# Mutating a nanobody against a DUF3303 protein

The surface this nanobody covers has two parts: a helical stretch where exposed hydrophobic side chains sit among polar and charged ones, and a beta strand whose backbone is open to hydrogen bonding. It belongs to a DUF3303 domain-containing protein from Chloroflexota. All structures and outcomes here are computational predictions, and none comes from an assay.

Target sequence: MLHMVMLNHTSDNCPGVSIPIRDRVLTMFNTLEEVLSKHSCSLVGSWINKSSHVSFFLVEGPDAHAVDSLIVDFGLAVWNHAVIYPVMEFEQAVTGLPTG

Starting nanobody: EVQLVESGGGLVQAGDSLRLSCTASGRIDSIDLMAWFRQAPGKEREFVSVIDWSSRETDYADSVRGRFSISADSAKNTVYLQMNSLKPEDTAVYYCAVLVIDEDESGDLYKPSFHWGQGTQVTVSS

Backbone model:
């Protein structure tokens, strides 16, 4: 099941200005595949909005608890407020609609 | 896609120096940082050094600080790791890594991705 994870941090907790936060990001990337596998998750995509200090991770995982454990294990909850949205592709959501 | 090719590994004796290089190709104008990691047999991969591509600011793991030096040649899209006073404990496969940050169509969203080279063996004998 797809989950959109929205992470938001303050400007002084940004990897672009904080060496300790940059180090956490490097550690996350170094362990990325191991931690994803540990939680039966895979990363579909990631995006950053620099002006709002928001990042998005699109995660395939068995349930929201697995995705939550993943976010904690990456250490992302230490410097971000995290929200997990179960999502589906728009085309999947509309395939059952009558079209003719 | 970004591709990374490491070179310069080999067998040396304790106290010797060695210089690794890593050349990036592909979407290289999106590089944010380049880094070196290493993995000794039976151990987890560990951070060695990083260079910020634009500012040239560097950092090092404590175990190599003062002995290793990272540098970049942007004309050649190449990062180097100068390893001095090598110890048997430095024996590992050394991996180059790059963080690229691409812009999307809106210009306000960036796509980070992290890429690894295939590694080069460094062996330090006593």

Numbering runs sequentially along each chain, with no antibody scheme. The nanobody's CDR3 lies along the target's strand at S46 to K50 and also reaches its helical L26 and F29. Framework and CDR1/CDR2 residues meet the target's R22, L26 and N30. Every mutation is in the nanobody, and each mutant is compared with the parent sequence, the best design up to that point.

## E57->A + P112->H + F114->M

E57 in CDR2 grazes the target's R22. In CDR3, P112 rests on the target's S46, W47 and I48, hydrogen bonding with S46 through its backbone, while F114 covers target L26 and F29.

Predicted affinity is far lower, and no reliable pose emerges. Changing two hydrophobic contacts at once may be the cause.

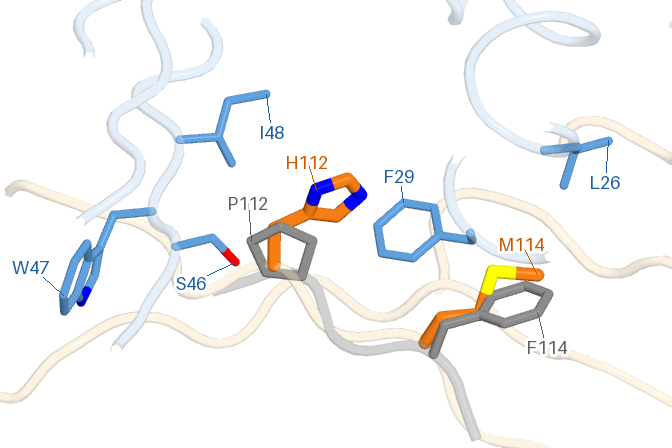
P112->H and F114->M near the target's L26, F29 and S46 to I48, with old side chains gray, new ones orange and target residues blue. In every panel, a dashed line is a polar contact in that particular model; the discussion ignores those that don't recur across predictions.

## I101->L + D108->S

Both positions are in CDR3. I101 has no stable contact, and D108 brushes the target's I48, N49 and K50.

Computed binding goes up, making this the parent sequence. L101 lightly touches target I48 and K50, and S108 skims N49. Framework E44 also no longer sits near the target's like-charged E34. That could help, but these faint contacts explain little.

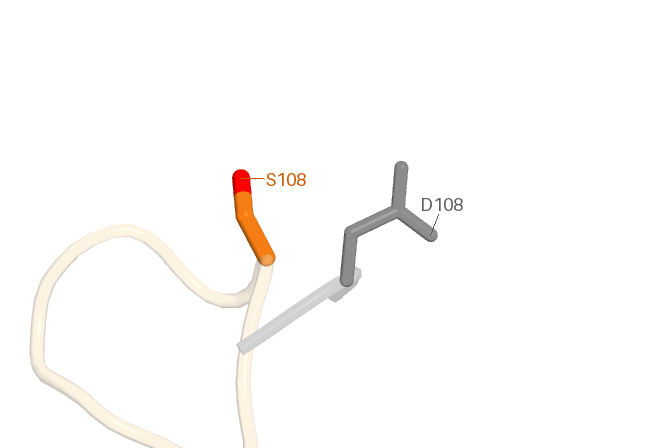
D108->S, with the old binder laid onto the new pose and no target residue close enough to draw.

## L33->G + D52->V

L33 in CDR1 leans on the target's R22 and L26, and D52 in CDR2 just reaches R22.

The result is a large predicted loss, with no dependable pose. Glycine probably leaves a gap over target L26, and valine removes a negative charge near the arginine.

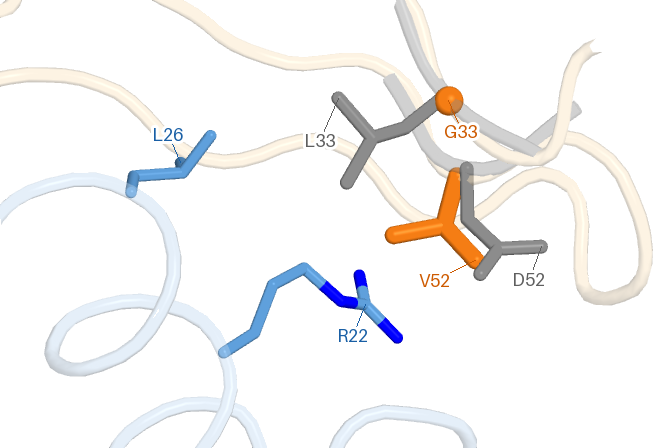
L33->G and D52->V laid onto the parent's pose, beside target R22 and L26.

## Y110->F + P112->I + F114->L

Y110 pairs backbone to backbone with the target's I48 and lies against K50. P112 covers the target's S46 to I48, and F114 its L26 and F29.

The mutant scores far below the parent sequence. Yet F110 keeps both contacts, I112 adds backbone pairing with target S46, the nanobody's D32 forms a salt bridge with target K50, and L109 reaches target F56. L114 holds only target F29, so reduced cover of the helix is one suspect.

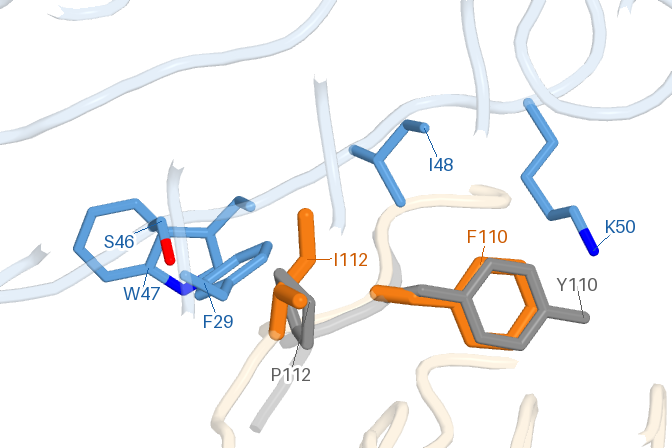
P112->I and Y110->F with target F29, S46, W47, I48 and K50.

## S108->N + K111->L + P112->L

S108 skims the target's N49, K111 lies on its W47, and P112 sits over its S46 to I48.

Computed binding drops sharply, and the complex cannot be modelled with confidence. Lysine's long chain and charge can suit a tryptophan ring, which may be missed here, but any of the three mutations could be responsible.

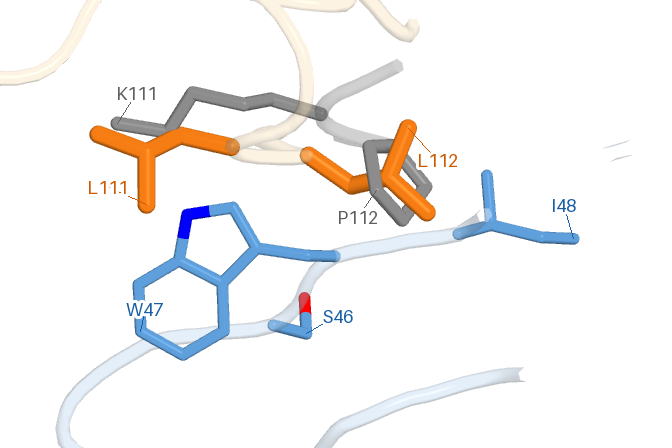
P112->L and K111->L next to target S46, W47 and I48.

## L109->M + P112->I

L109 contacts the target's W47, I48 and N49, overlapping with P112 on S46 to I48.

This pair brings a predicted gain and is carried forward. M109 touches target W47, I48 and F56. I112 keeps proline's packing and pairs with the backbone of target S46, although F114 slips off target L26. Proline has no backbone NH to donate, whereas isoleucine has one and favors strand geometry, a plausible source of the gain. The earlier loss with P112->I therefore points toward Y110->F or F114->L.

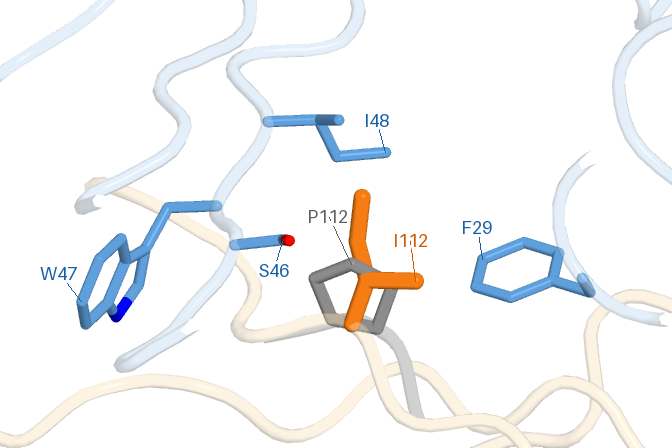
P112->I among target F29, S46, W47 and I48.

## S108->M + Y110->Q + K111->H

In this parent, S108 makes a backbone hydrogen bond with the target's N49. Y110 meets the target's I48 and K50, and K111 its W47.

Predicted affinity is lower. M108 loses the hydrogen bond, and Q110 keeps the backbone pairing but stops packing against target K50. H111 stays on target W47. The lost contacts may outweigh a salt bridge gained between D32 and target K50.

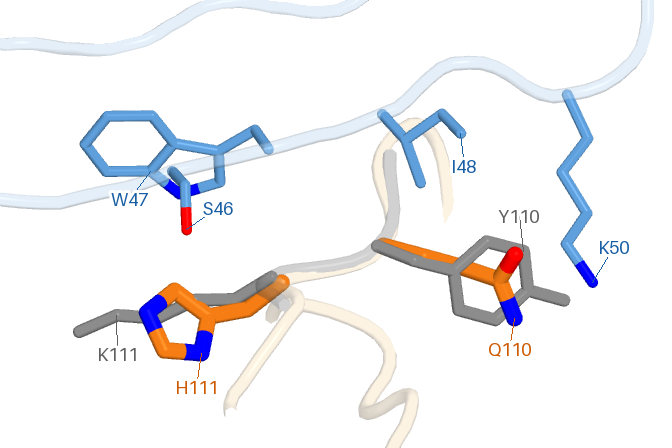
Y110->Q and K111->H along target S46, W47, I48 and K50.

## S54->D + M109->L + F114->W

S54 in CDR2 has no lasting contact. M109 sits on the target's W47, I48 and F56, and F114 touches only its F29.

The mutant scores above the parent sequence and replaces it. W114 spans target L26 and F29, the restored L109 meets target W47, N49 and F56, and D54 makes no steady contact. Tryptophan's broader ring covering both helical residues is the likeliest explanation, though that mutation is not tested alone.

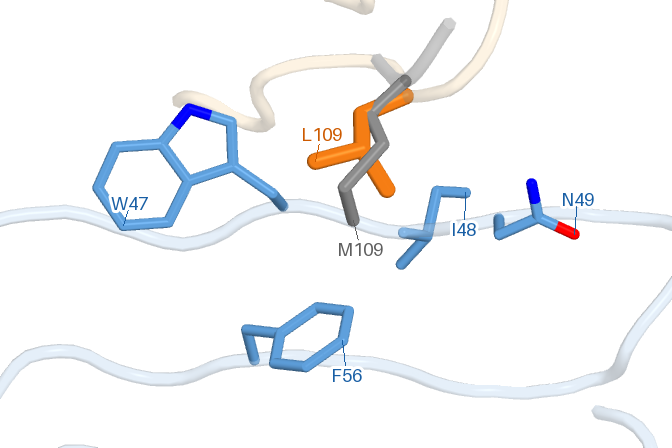
M109->L beside target W47, I48, N49 and F56.

## L99->G + I112->V

L99 in CDR3 presses on the target's F29. I112 pairs with target S46 and covers S46 to I48.

A large predicted loss follows, leaving no trustworthy pose. Both mutations remove hydrophobic bulk, and glycine also loosens the backbone, so the packing around target F29 may give way.

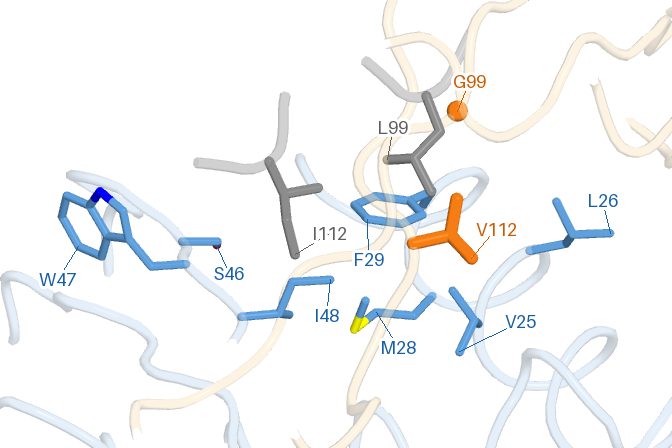
I112->V and L99->G laid onto the parent's pose, near target L26, F29 and S46 to I48.

## S108->D + Y110->V

S108 hydrogen bonds with the target's N49, while Y110 pairs with its I48 and rests on K50.

Computed binding falls steeply, with no convincing pose. Valine may be too short to cover the target's lysine. Aspartate at 108 allowed a pose in the starting design, which casts more suspicion on Y110->V.

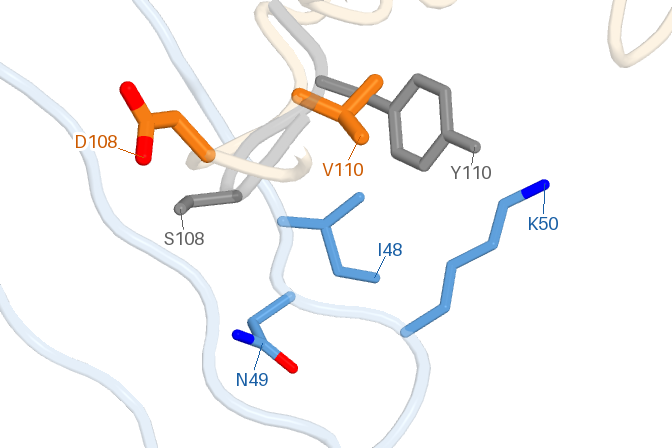
Y110->V and S108->D by target I48, N49 and K50.

## Y110->F + W114->L

Y110 engages the target's I48 and K50, and W114 bridges its L26 and F29.

Predicted affinity is much lower. F110 keeps its backbone pairing but leaves target K50, and L114 touches only target F29. L33 also loses target L26, and framework W116 loses target N30. New contacts from L101 to target K50 and I112 to target S46 apparently cannot offset the thinner cover of the helix.

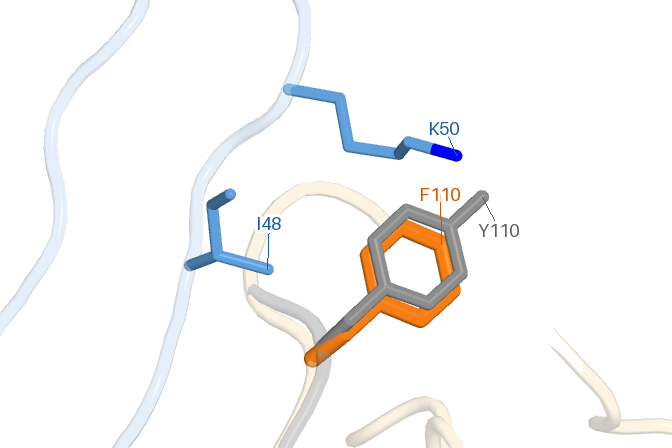
Y110->F with target I48 and K50.

## Y110->F + W114->I

Again the starting contacts are Y110 on the target's I48 and K50, and W114 on its L26 and F29.

This mutant also scores well below the parent sequence. F110 loses target K50 and I114 misses target L26, while I112 gains a hydrogen bond with target S46. Neither aliphatic side chain matches tryptophan's reach, but the shared Y110->F prevents blaming position 114 alone.

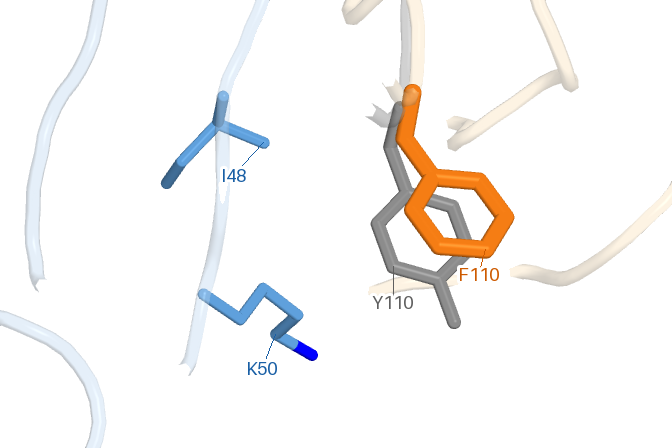
Y110->F beside the target's I48 and K50.

## V50->M + S108->R + W114->I

V50 in CDR2 touches the target's L26, S108 bonds with its N49, and W114 covers its L26 and F29.

Computed binding goes down a long way. M50 and R108 preserve the old contacts, D32 and D52 gain salt bridges with target R22, and I112 adds a hydrogen bond with target S46. However, I114 misses target L26 and I112 comes off target I48. With Y110 intact this time, the case for a large ring at 114 grows.

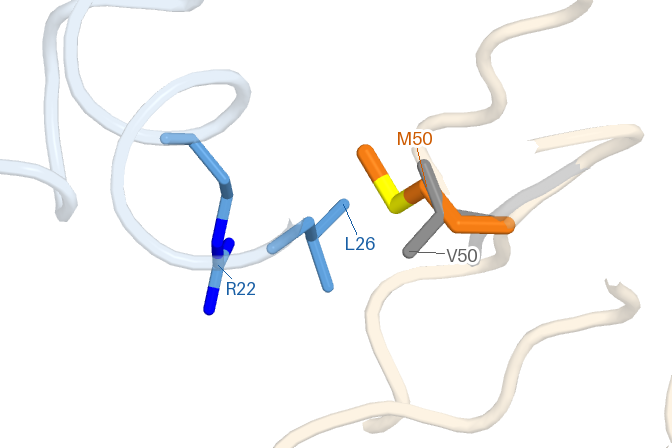
V50->M near target R22 and L26.

## D59->I + I112->N

D59 in CDR2 sits near the target's like-charged D23. I112 pairs with target S46 and packs along the strand.

The predicted loss is large, and no pose is reliable. Any relief of charge repulsion is perhaps outweighed by placing polar asparagine against the target's W47 and I48.

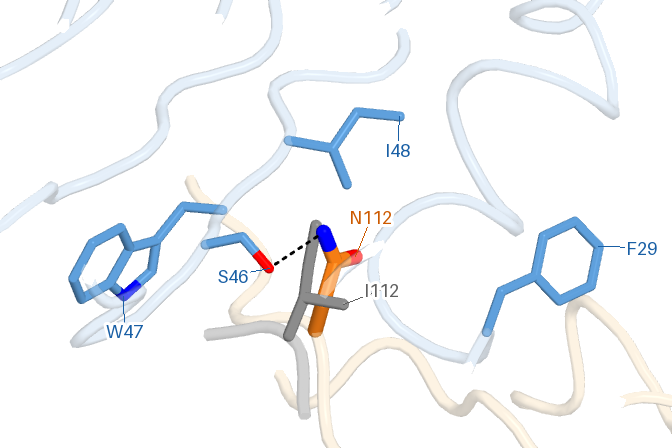
I112->N with target F29, S46, W47 and I48.

## D59->V + L101->V

D59 neighbors the target's D23, and L101 lightly touches its I48 and K50.

Predicted affinity is far lower, without a credible pose. The parent's contacts do not explain this. D59 forms a salt bridge with target R22 in the starting design, so a hydrophobic residue may suit this charged patch poorly.

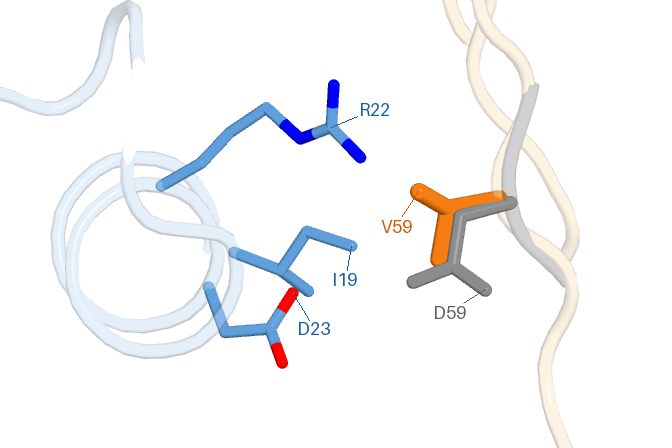
D59->V laid onto the parent's pose, near target I19, R22 and D23.

## D52->R + I112->H + W114->L

D52 has no steady contact. I112 lies along the target's S46 to I48, and W114 across its L26 and F29.

The mutant scores far below the parent sequence and yields no dependable pose. It plausibly weakens both hydrophobic contacts while adding positive charge in the region of target R22.

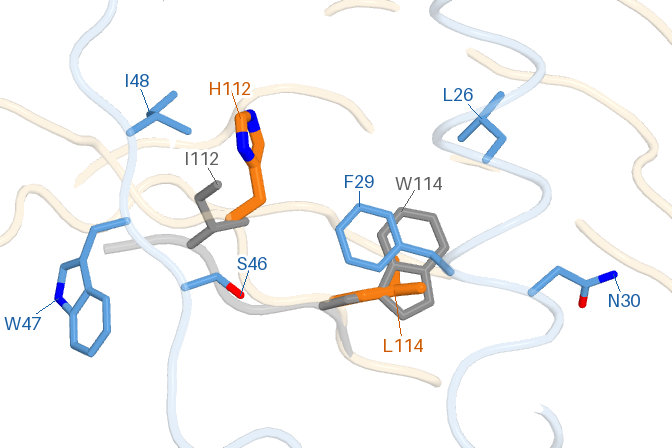
I112->H and W114->L laid onto the parent's pose, with target L26, F29, N30 and S46 to I48.

## The final design

The best design carries S54->D + I101->L + D108->S + P112->I + F114->W. Its predicted affinity is far higher than that of the start, and its interface is modelled with confidence.

Final nanobody: EVQLVESGGGLVQAGDSLRLSCTASGRIDSIDLMAWFRQAPGKEREFVSVIDWDSRETDYADSVRGRFSISADSAKNTVYLQMNSLKPEDTAVYYCAVLVLDEDESGSLYKISWHWGQGTQVTVSS

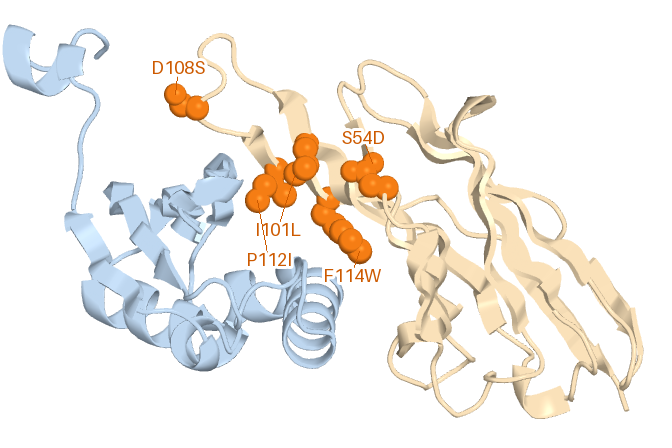
The final complex, with the target pale blue, the binder pale orange and side chains that differ from the start as orange spheres.

## What this target wants

Along the target's strand, the predictions favor a CDR3 that pairs through its backbone and packs with its side chains. That means tyrosine at 110 against target I48 and K50, and isoleucine at 112 against target S46 to I48. Serine at 108, leucine or methionine at 109 and lysine at 111 complete the run.

On the helix, they favor broad hydrophobic cover of target L26 and F29: a large aromatic at 114, tryptophan in the best design, supported by L33, F47, V50 and L99. Framework F37, R45 and W116 surround target N30, with R45 supplying hydrogen bonds, though these positions are never varied.

The predictions disfavor non-aromatic residues at 114, polar ones at 112, replacing Y110, glycine at 33 or 99, and hydrophobic replacements for D59. Extra salt bridges do not rescue mutants that lose packing. Because mutations always come in groups, each of these preferences is an inference from combinations.